Binder design against a DUF4303 domain-containing protein from Enterococcus

Target sequence: MSSFDIFSQELTEQLPAVIEEILSIPSENRVYSIAFITTDDFYGFYVSFDYDTVDNPHNIWEHFEWKHAIYPSFLYQTLVDIVEASTIDFTRTSDEKWAFAEQLMVLLNKHIQALSHEVFEKYGYQKENILFFTTMSDGDYMDELLTESAKLFNQSGTFEKYQISLET

Starting binder sequence: SIEKILEIFKEAAKQDVESGKITEEQAEEAVEEFEELVEEAKENGGKPSDEPKLFEDVLRILVKARKANR

The predicted pose of the binder on its target:
Amino acid sequence: MSSFDIFSQELTEQLPAVIEEILSIPSENRVYSIAFITTDDFYGFYVSFDYDTVDNPHNIWEHFEWKHAIYPSFLYQTLVDIVEASTIDFTRTSDEKWAFAEQLMVLLNKHIQALSHEVFEKYGYQKENILFFTTMSDGDYMDELLTESAKLFNQSGTFEKYQISLET
Amino acid sequence: SIEKILEIFKEAAKQDVESGKITEEQAEEAVEEFEELVEEAKENGGKPSDEPKLFEDVLRILVKARKANR
Repeated sequence: MSSFDIFSQELTEQLPAVIEEILSIPSENRVYSIAFITTDDFYGFYVSFDYDTVDNPHNIWEHFEWKHAIYPSFLYQTLVDIVEASTIDFTRTSDEKWAFAEQLMVLLNKHIQALSHEVFEKYGYQKENILFFTTMSDGDYMDELLTESAKLFNQSGTFEKYQISLET
Repeated sequence: SIEKILEIFKEAAKQDVESGKITEEQAEEAVEEFEELVEEAKENGGKPSDEPKLFEDVLRILVKARKANR
């Protein structure tokens, strides 16, 4: 079983619980975005999220300033194994590094799309109203990965909704 | 919590020794660095917003140790 297959199985088994952990947190405000944040060399993810508040316009482009995150252990243990098995030079930009980023994005998309609507409805949310994306906390692909994943992970129009809000 | 981050990465370092990814000496050095970073975070208030940065700093220490053996 490849490390990608192991990671995919872990996402199948554990991603719903990660989402429920976030959505179950008592708050006067609504979660509007959930992001999988990695390093420039893809050695792990943490899951960051932000609340929609009256005084805080949606700021997905400064996601590294968000104050809320969780740290599921499976998002860094297996991913380090995947990266170390690779022959790609992750210390510099390249077509191969970007292709690896796309592979991770496609894998995350598969599992985000598979999340049951009941996971969200249990806590009074609608899946379609949460913007999912993945990006780097700091690195070469930060804006490109955010943009591509925000388009891929979400229904048509969701990214545009929250992107326009930040501009006004 | 920041104490939870320390526990997570101590276990990760132990698993890396057991699987041969890092040496026991490297794990001991990494854990000392983890503990120093966690103590600094506590002294600076230990706010929830500091946890993602602490996570990244601790992760990079572990990754650095793995890279030294590869």

Every structure, and every judgment of whether an edit strengthened, weakened or preserved binding, was computed rather than measured.

1. S49D+L59G+R60Q+V63A altered helix 3 of the starting binder. Its Leu59 and Val63 lay against target Tyr43, its Arg60 grazed target Thr39, Asp40 and Asp41, and its Ser49 had no consistent partner. Predicted affinity fell, and the starting design remained the incumbent. The variant could not be placed reliably on the target. Stripping hydrophobic side chains from beside the tyrosine and putting glycine in a helix were both plausible causes, though the edits were not separated.

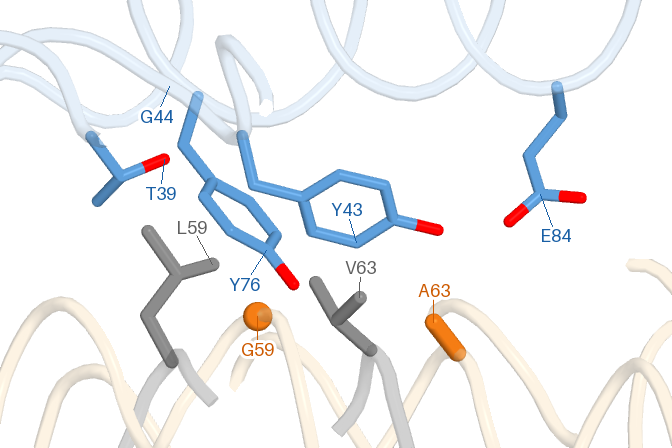
L59G and V63A near target Tyr43, Gly44 and Tyr76, with old side chains in gray, new ones in orange and target residues in blue. Dashes in these pictures mark polar contacts in a single prediction; the text goes by what most predictions agree on, which may be fewer bonds.

2. Q15P replaced a glutamine in binder helix 1 that hydrogen-bonded to target Gln77. The calculation favored this variant, which became the incumbent. Binder Pro15 only brushed target Gln77. Elsewhere, binder Lys4 and Leu59 gained contact with target Tyr71 and Gly44, respectively, while binder Phe9 left target Tyr76. The hydrogen bond was apparently dispensable, and proline may have adjusted how the helices sat, but the local contacts did not explain the gain.

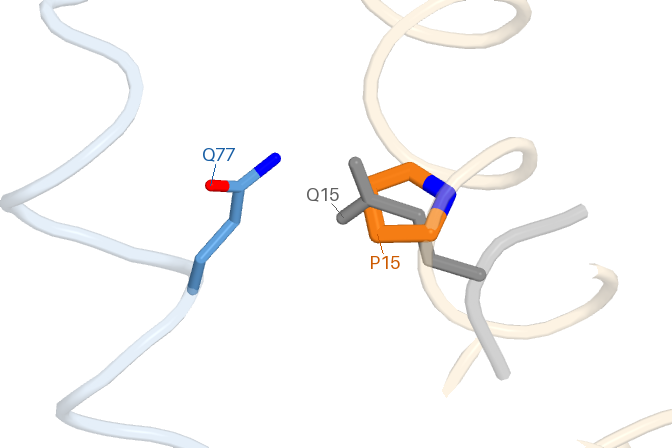
Q15P beside target Gln77.

3. L59S changed the helix 3 leucine that rested against target Tyr43, Gly44 and Tyr76. The variant was predicted to bind far more weakly than the incumbent, so leucine stayed. No dependable bound arrangement emerged. Aromatic rings and a glycine offer a surface suited to a sizeable nonpolar side chain, and a small, polar serine probably left it uncovered.

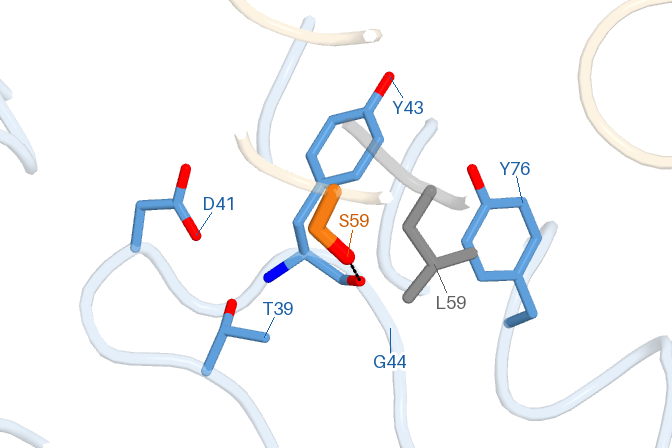
L59S with target Tyr43, Gly44 and Tyr76.

4. P52K exchanged a proline early in binder helix 3 that touched target Tyr46. Predicted affinity rose, and the edit was carried forward. Binder Lys52 kept that contact, reached target Phe64, and hydrogen-bonded to target Ser48 and the backbone of target His63, Phe64 and Trp66. Binder Ser49 also traded a contact with target Glu65 for one with Phe64. Lysine seemed to suit the site in two ways: its long carbon chain could lie along the rings, while its ammonium tip could donate hydrogen bonds to backbone carbonyls beyond them.

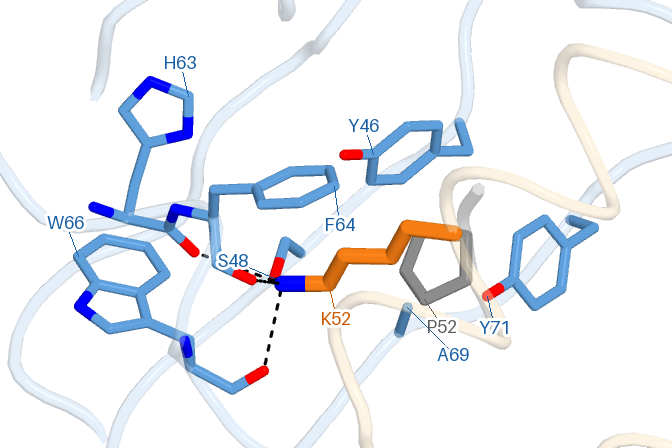
P52K among target Tyr46, Ser48, His63, Phe64 and Trp66.

5. F9A+Q26L+K53R made an edit in each binder helix. In the incumbent, binder Phe9 and Gln26 had no lasting contact with the target, and binder Lys53 just reached target Phe64. The variant was predicted to bind more tightly and took over as incumbent. Binder Arg53 settled against target Phe64, while the new alanine and leucine stayed off the interface. Binder Arg60 gained a salt bridge to target Asp41, and binder Ala12 lost contact with target Tyr76. Arginine's flat, charged end pairs well with aromatic rings and may have helped, but the gain could be assigned only to the edits together.

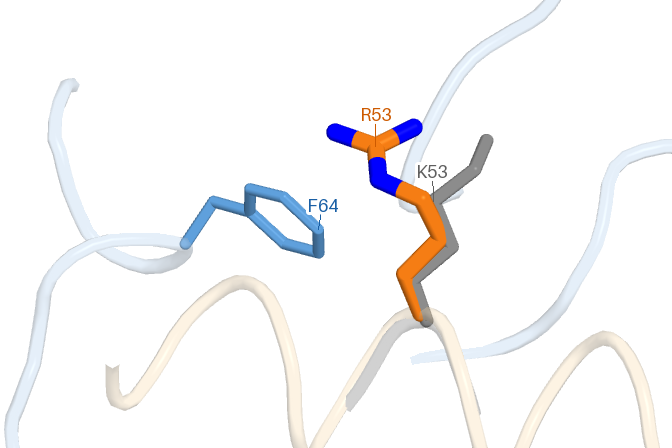
K53R next to target Phe64.

6. E51V substituted a helix 3 glutamate that both leaned on target Tyr71 and hydrogen-bonded to it. The calculation disfavored the edit, and the incumbent stood. Binder Val51 made only glancing contact with the tyrosine. New contacts from binder Pro48 to target Glu65 and Trp66, and a hydrogen bond from binder Ser49 to target Glu65, did not compensate. Valine probably lacked both the reach and the acceptor needed to engage the tyrosine.

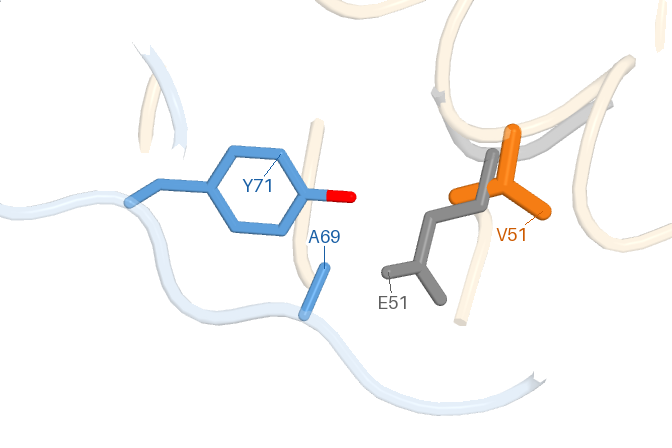
E51V with target Ala69 and Tyr71.

7. K52E reversed the charge of the binder lysine that lay along target Tyr46 and Phe64 and bonded to target Ser48 and nearby backbone. Predicted affinity fell sharply, and lysine was retained. Binder Glu52 touched target Tyr46 and Ala69 but made none of those hydrogen bonds, and binder Ser49 and Arg53 both lost target Phe64. A carboxylate cannot donate to carbonyl oxygens and was likely repelled by them.

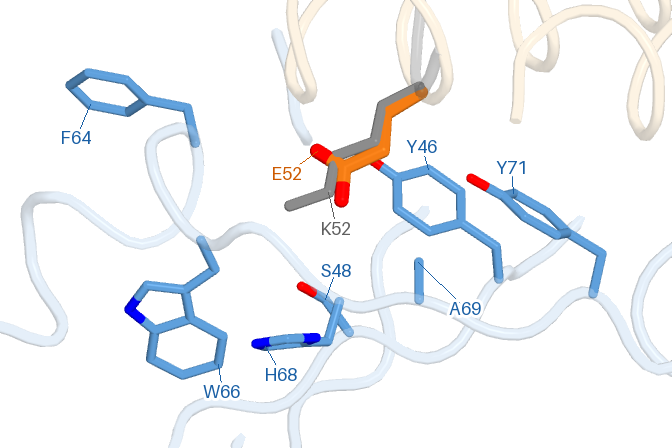
K52E among target Tyr46, Ser48, Phe64 and Ala69.

8. K21H+E51I+V63Q changed a binder loop lysine that formed a salt bridge with target Asp81, the glutamate bonded to target Tyr71, and a helix 3 valine lying against target Tyr43 and Val80. This combination was strongly disfavored by the calculation and was dropped. Binder His21 and Ile51 scarcely reached the old partners, whereas binder Gln63 kept the valine's contacts and binder Ser49 gained a hydrogen bond to target Glu65. Losing the salt bridge may have compounded the loss at the tyrosine, though a cost from putting glutamine on a nonpolar patch could not be excluded.

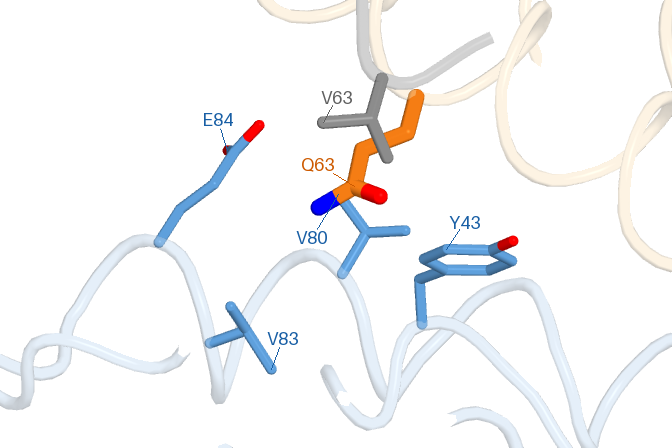
V63Q near target Tyr43, Val80, Val83 and Glu84.

9. I5V+E56W+L59A+V63K involved binder helices 1 and 3. Binder Ile5 touched target Tyr71, binder Glu56 met target Thr39 and hydrogen-bonded to target Ser137, and binder Leu59 and Val63 covered the patch around target Tyr43. Much weaker binding was predicted, leaving the incumbent in place. Binder Val5 kept its contact, and binder Trp56 spread over target residues 37 to 39 and 44 to 46 while still bonding to the serine. However, binder Ala59 and Lys63 held only target Tyr43, and binder Arg66 lost target Val80. Thinner hydrophobic packing may have outweighed anything tryptophan added, or the large ring may itself have fitted poorly.

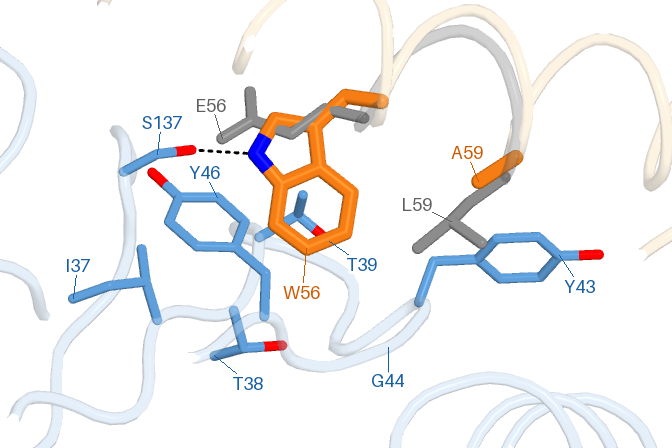
E56W and L59A with target Ile37, Thr39, Tyr43, Tyr46 and Ser137.

10. I2L+E51Y+E56L replaced binder Ile2, which had no regular target partner, and the binder glutamates that hydrogen-bonded to target Tyr71 and Ser137. Predicted affinity fell steeply, and none of the edits was kept. Binder Leu2 remained off the interface, Tyr51 of the binder hardly met target Tyr71, and binder Leu56 lay against target Thr39 and Tyr46. Both glutamates' hydrogen bonds disappeared, as did the salt bridge from binder Arg60 to target Asp41. Added hydrophobic bulk appeared to be a poor substitute for these polar interactions.

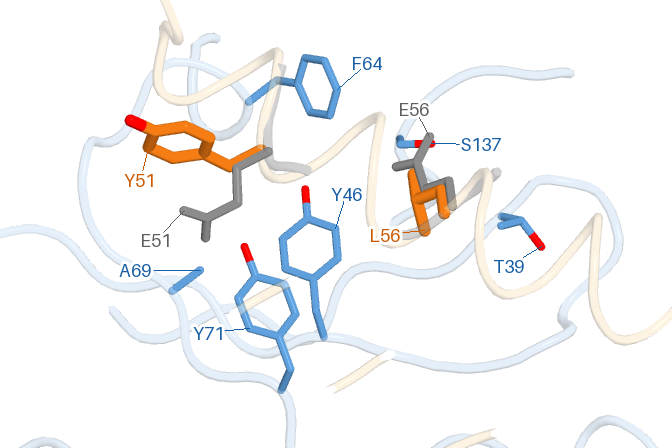
E56L and E51Y with target Thr39, Tyr46, Tyr71 and Ser137.

11. K52S put serine in place of the binder lysine that reached past target Tyr46 to Ser48 and the backbone around Phe64. The variant was predicted to bind more weakly and was set aside. Binder Ser52 still touched target Tyr46 and hydrogen-bonded to target Tyr71, while binder Glu56 gained a hydrogen bond to target Tyr46. Gone were the lysine's hydrogen bonds, the contacts of binder Ser49 and Arg53 with target Phe64, and the salt bridge to target Asp41. Serine was presumably too short for the site, though its neutrality may explain why it cost less than glutamate.

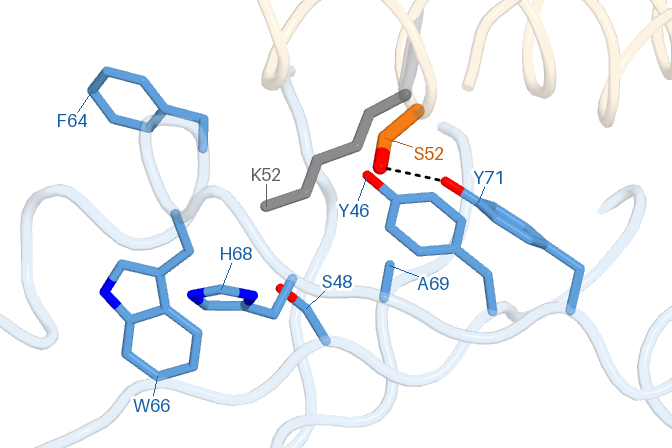
K52S among target Tyr46, Ser48, Phe64 and Tyr71.

12. R66Y changed an arginine near the end of binder helix 3 that lay against target Val80 and Glu84 and formed salt bridges with target Asp81 and Glu84. Predicted affinity fell, so arginine stayed. Binder Tyr66 touched target Gln77 and Asp81, hydrogen-bonding to the latter, and the binder shifted on the target. New hydrogen bonds reached target His68 and Tyr76, but binder Lys21 lost its salt bridge to target Asp81, and binder Ile5 and Pro48 lost their partners. A positive charge beside these acidic residues probably helped hold the binder in position.

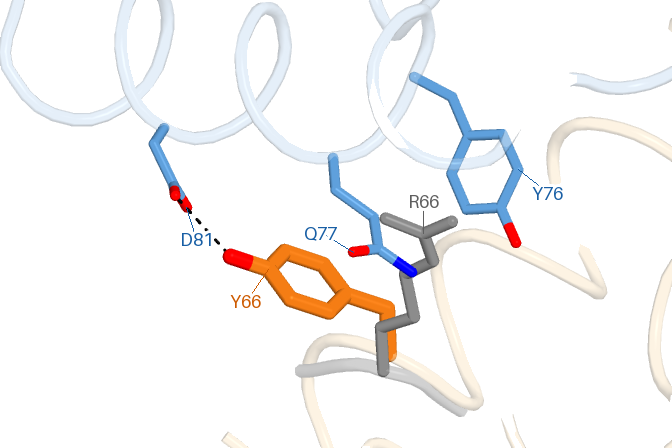
R66Y near target Tyr76, Gln77 and Asp81, with the old binder superimposed on the new pose.

13. I8S+F55V+R60A altered binder Ile8, which touched target Tyr71; binder Phe55, which sat among target Tyr46, Tyr71 and Tyr76; and binder Arg60, which met target Thr39 and Tyr43 and paired with target Asp41. The calculation heavily disfavored the variant, and the incumbent was unchanged. Its position on the target was too uncertain for contacts to be read. Shrinking all these side chains likely removed both hydrophobic and electrostatic support, in unknown proportions.

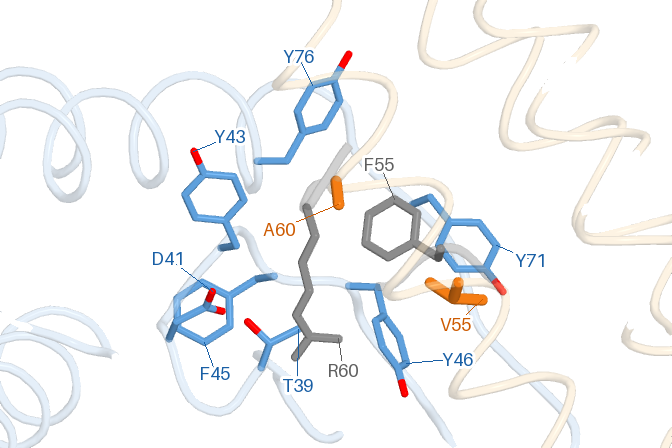
F55V and R60A with target Asp41, Tyr43, Tyr46, Tyr71 and Tyr76.

14. F55V alone replaced the helix 3 ring lying among target Tyr46, Tyr71 and Tyr76. A large fall in predicted affinity followed, and phenylalanine was retained. Binder Val55 reached only target Tyr71, and binder Glu51 no longer packed against that ring. Contacts gained by binder Ala12 and Pro15 with target Tyr76 and Gln77 did not make up the difference. The tyrosine cluster seemed to need a side chain large enough to span it, and valine's lower helix propensity may have added to the cost.

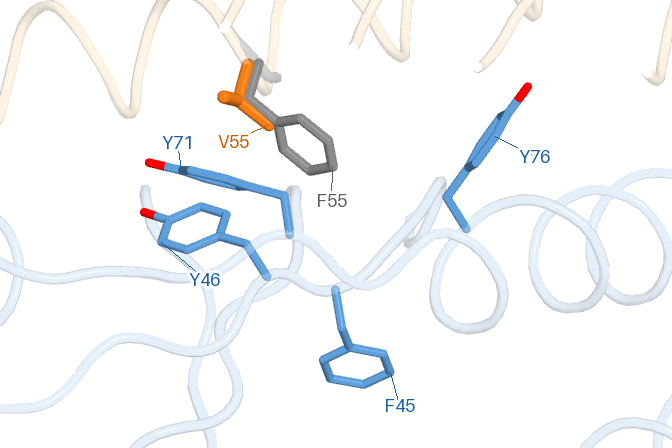
F55V among target Phe45, Tyr46, Tyr71 and Tyr76.

15. L59T+R60Y+V63L changed the binder residues surrounding target Tyr43. The leucine also touched target Gly44 and Tyr76, the arginine target Thr39 and Asp41, and the valine target Val80. The variant was predicted to bind much more weakly and was not adopted. Each new residue still met target Tyr43, but binder Thr59 lost the glycine, Tyr60 lost the threonine and the salt bridge, and Leu63 lost the valine. Touching the tyrosine was apparently insufficient without a match in shape and charge to its neighbours.

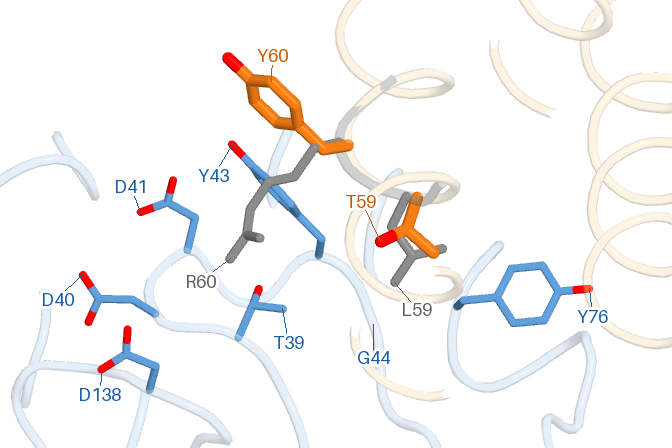
L59T and R60Y near target Thr39, Asp41, Tyr43, Gly44 and Tyr76.

16. K52P+F55A+E56D edited the binder lysine bonded to the backbone around target Phe64, the phenylalanine within the target's tyrosine cluster, and the glutamate bonded to target Ser137. Predicted affinity fell far below that of the incumbent, which was kept. The modelling gave no trustworthy placement. Earlier single edits suggested that losing either binder Lys52 or Phe55 was costly, while the effect of shortening the glutamate remained unknown.

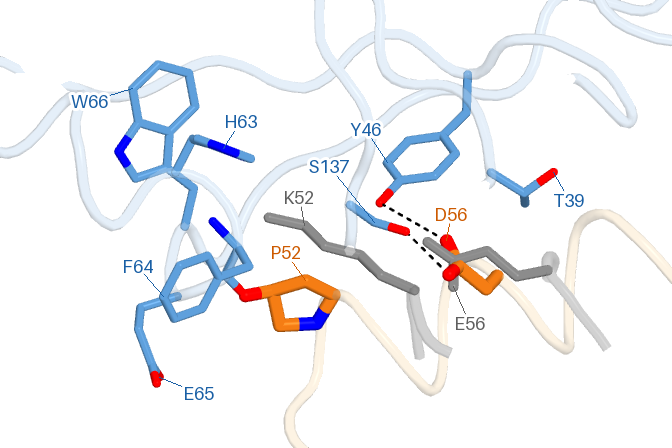
K52P and E56D with target Thr39, Tyr46, Phe64, Trp66 and Ser137.

17. I8L+D16E+F34V+D57S changed binder Ile8, which touched target Tyr71 from helix 1, and binder Asp16, Phe34 and Asp57, which lay in helices 1, 2 and 3 without persistent target contacts. The calculation favored the variant, and it became the incumbent. Binder Leu8 reached both target Tyr71 and Tyr76, and binder Phe55 gained target Phe45. The other new residues stayed off the interface. Leucine may have fitted the aromatic cluster better, but indirect effects of the accompanying edits on the binder's fold were also possible.

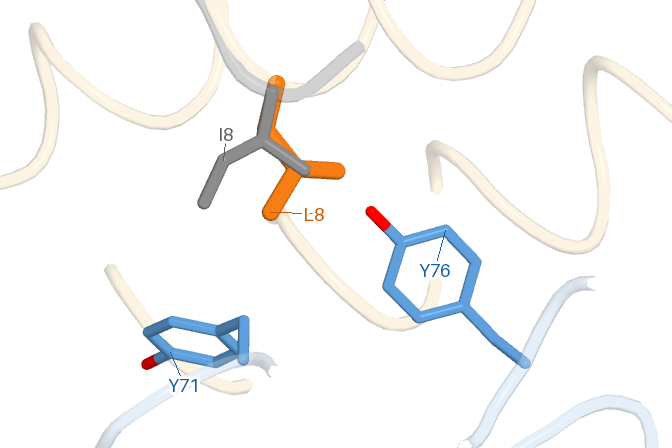
I8L beside target Tyr71 and Tyr76.

Variant 17 was the best design overall, carrying I8L+F9A+Q15P+D16E+Q26L+F34V+P52K+K53R+D57S. It was predicted to bind far more tightly than the start, and its interface was modelled with confidence.

Final binder sequence: SIEKILELAKEAAKPEVESGKITEELAEEAVEEVEELVEEAKENGGKPSDEKRLFESVLRILVKARKANR

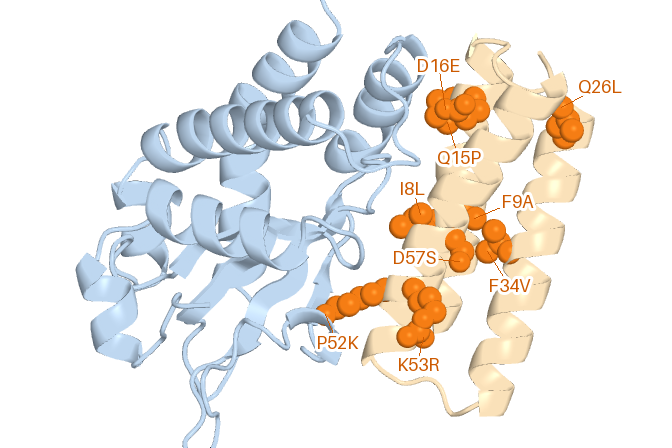
The final complex, with the target in pale blue, the binder in pale orange and side chains that differ from the start as orange spheres.

The predictions favored a binder whose helix 3 laid hydrophobic side chains across the target's aromatic surface. Binder position 55 called for a large ring, with phenylalanine spanning target Phe45, Tyr46, Tyr71 and Tyr76. Position 59 called for a nonpolar side chain such as leucine against target Tyr43, Gly44 and Tyr76. Binder Ile5, Leu8 and Val63 extended this patch, although none was tested alone.

Around that centre, the predictions favored long, charged side chains on the binder: Lys52 for target Ser48 and the backbone around Phe64, Glu51 for target Tyr71, and Arg66 for target Asp81 and Glu84. Evidence was less direct for binder Arg53 against target Phe64, binder Glu56 at target Ser137, and binder Arg60 beside target Asp40 and Asp41. The choices to avoid, as computed, were small residues at binder positions 55 and 59, acidic or short ones at 52, hydrophobic replacements at 51, and tyrosine in place of the positive charge at 66.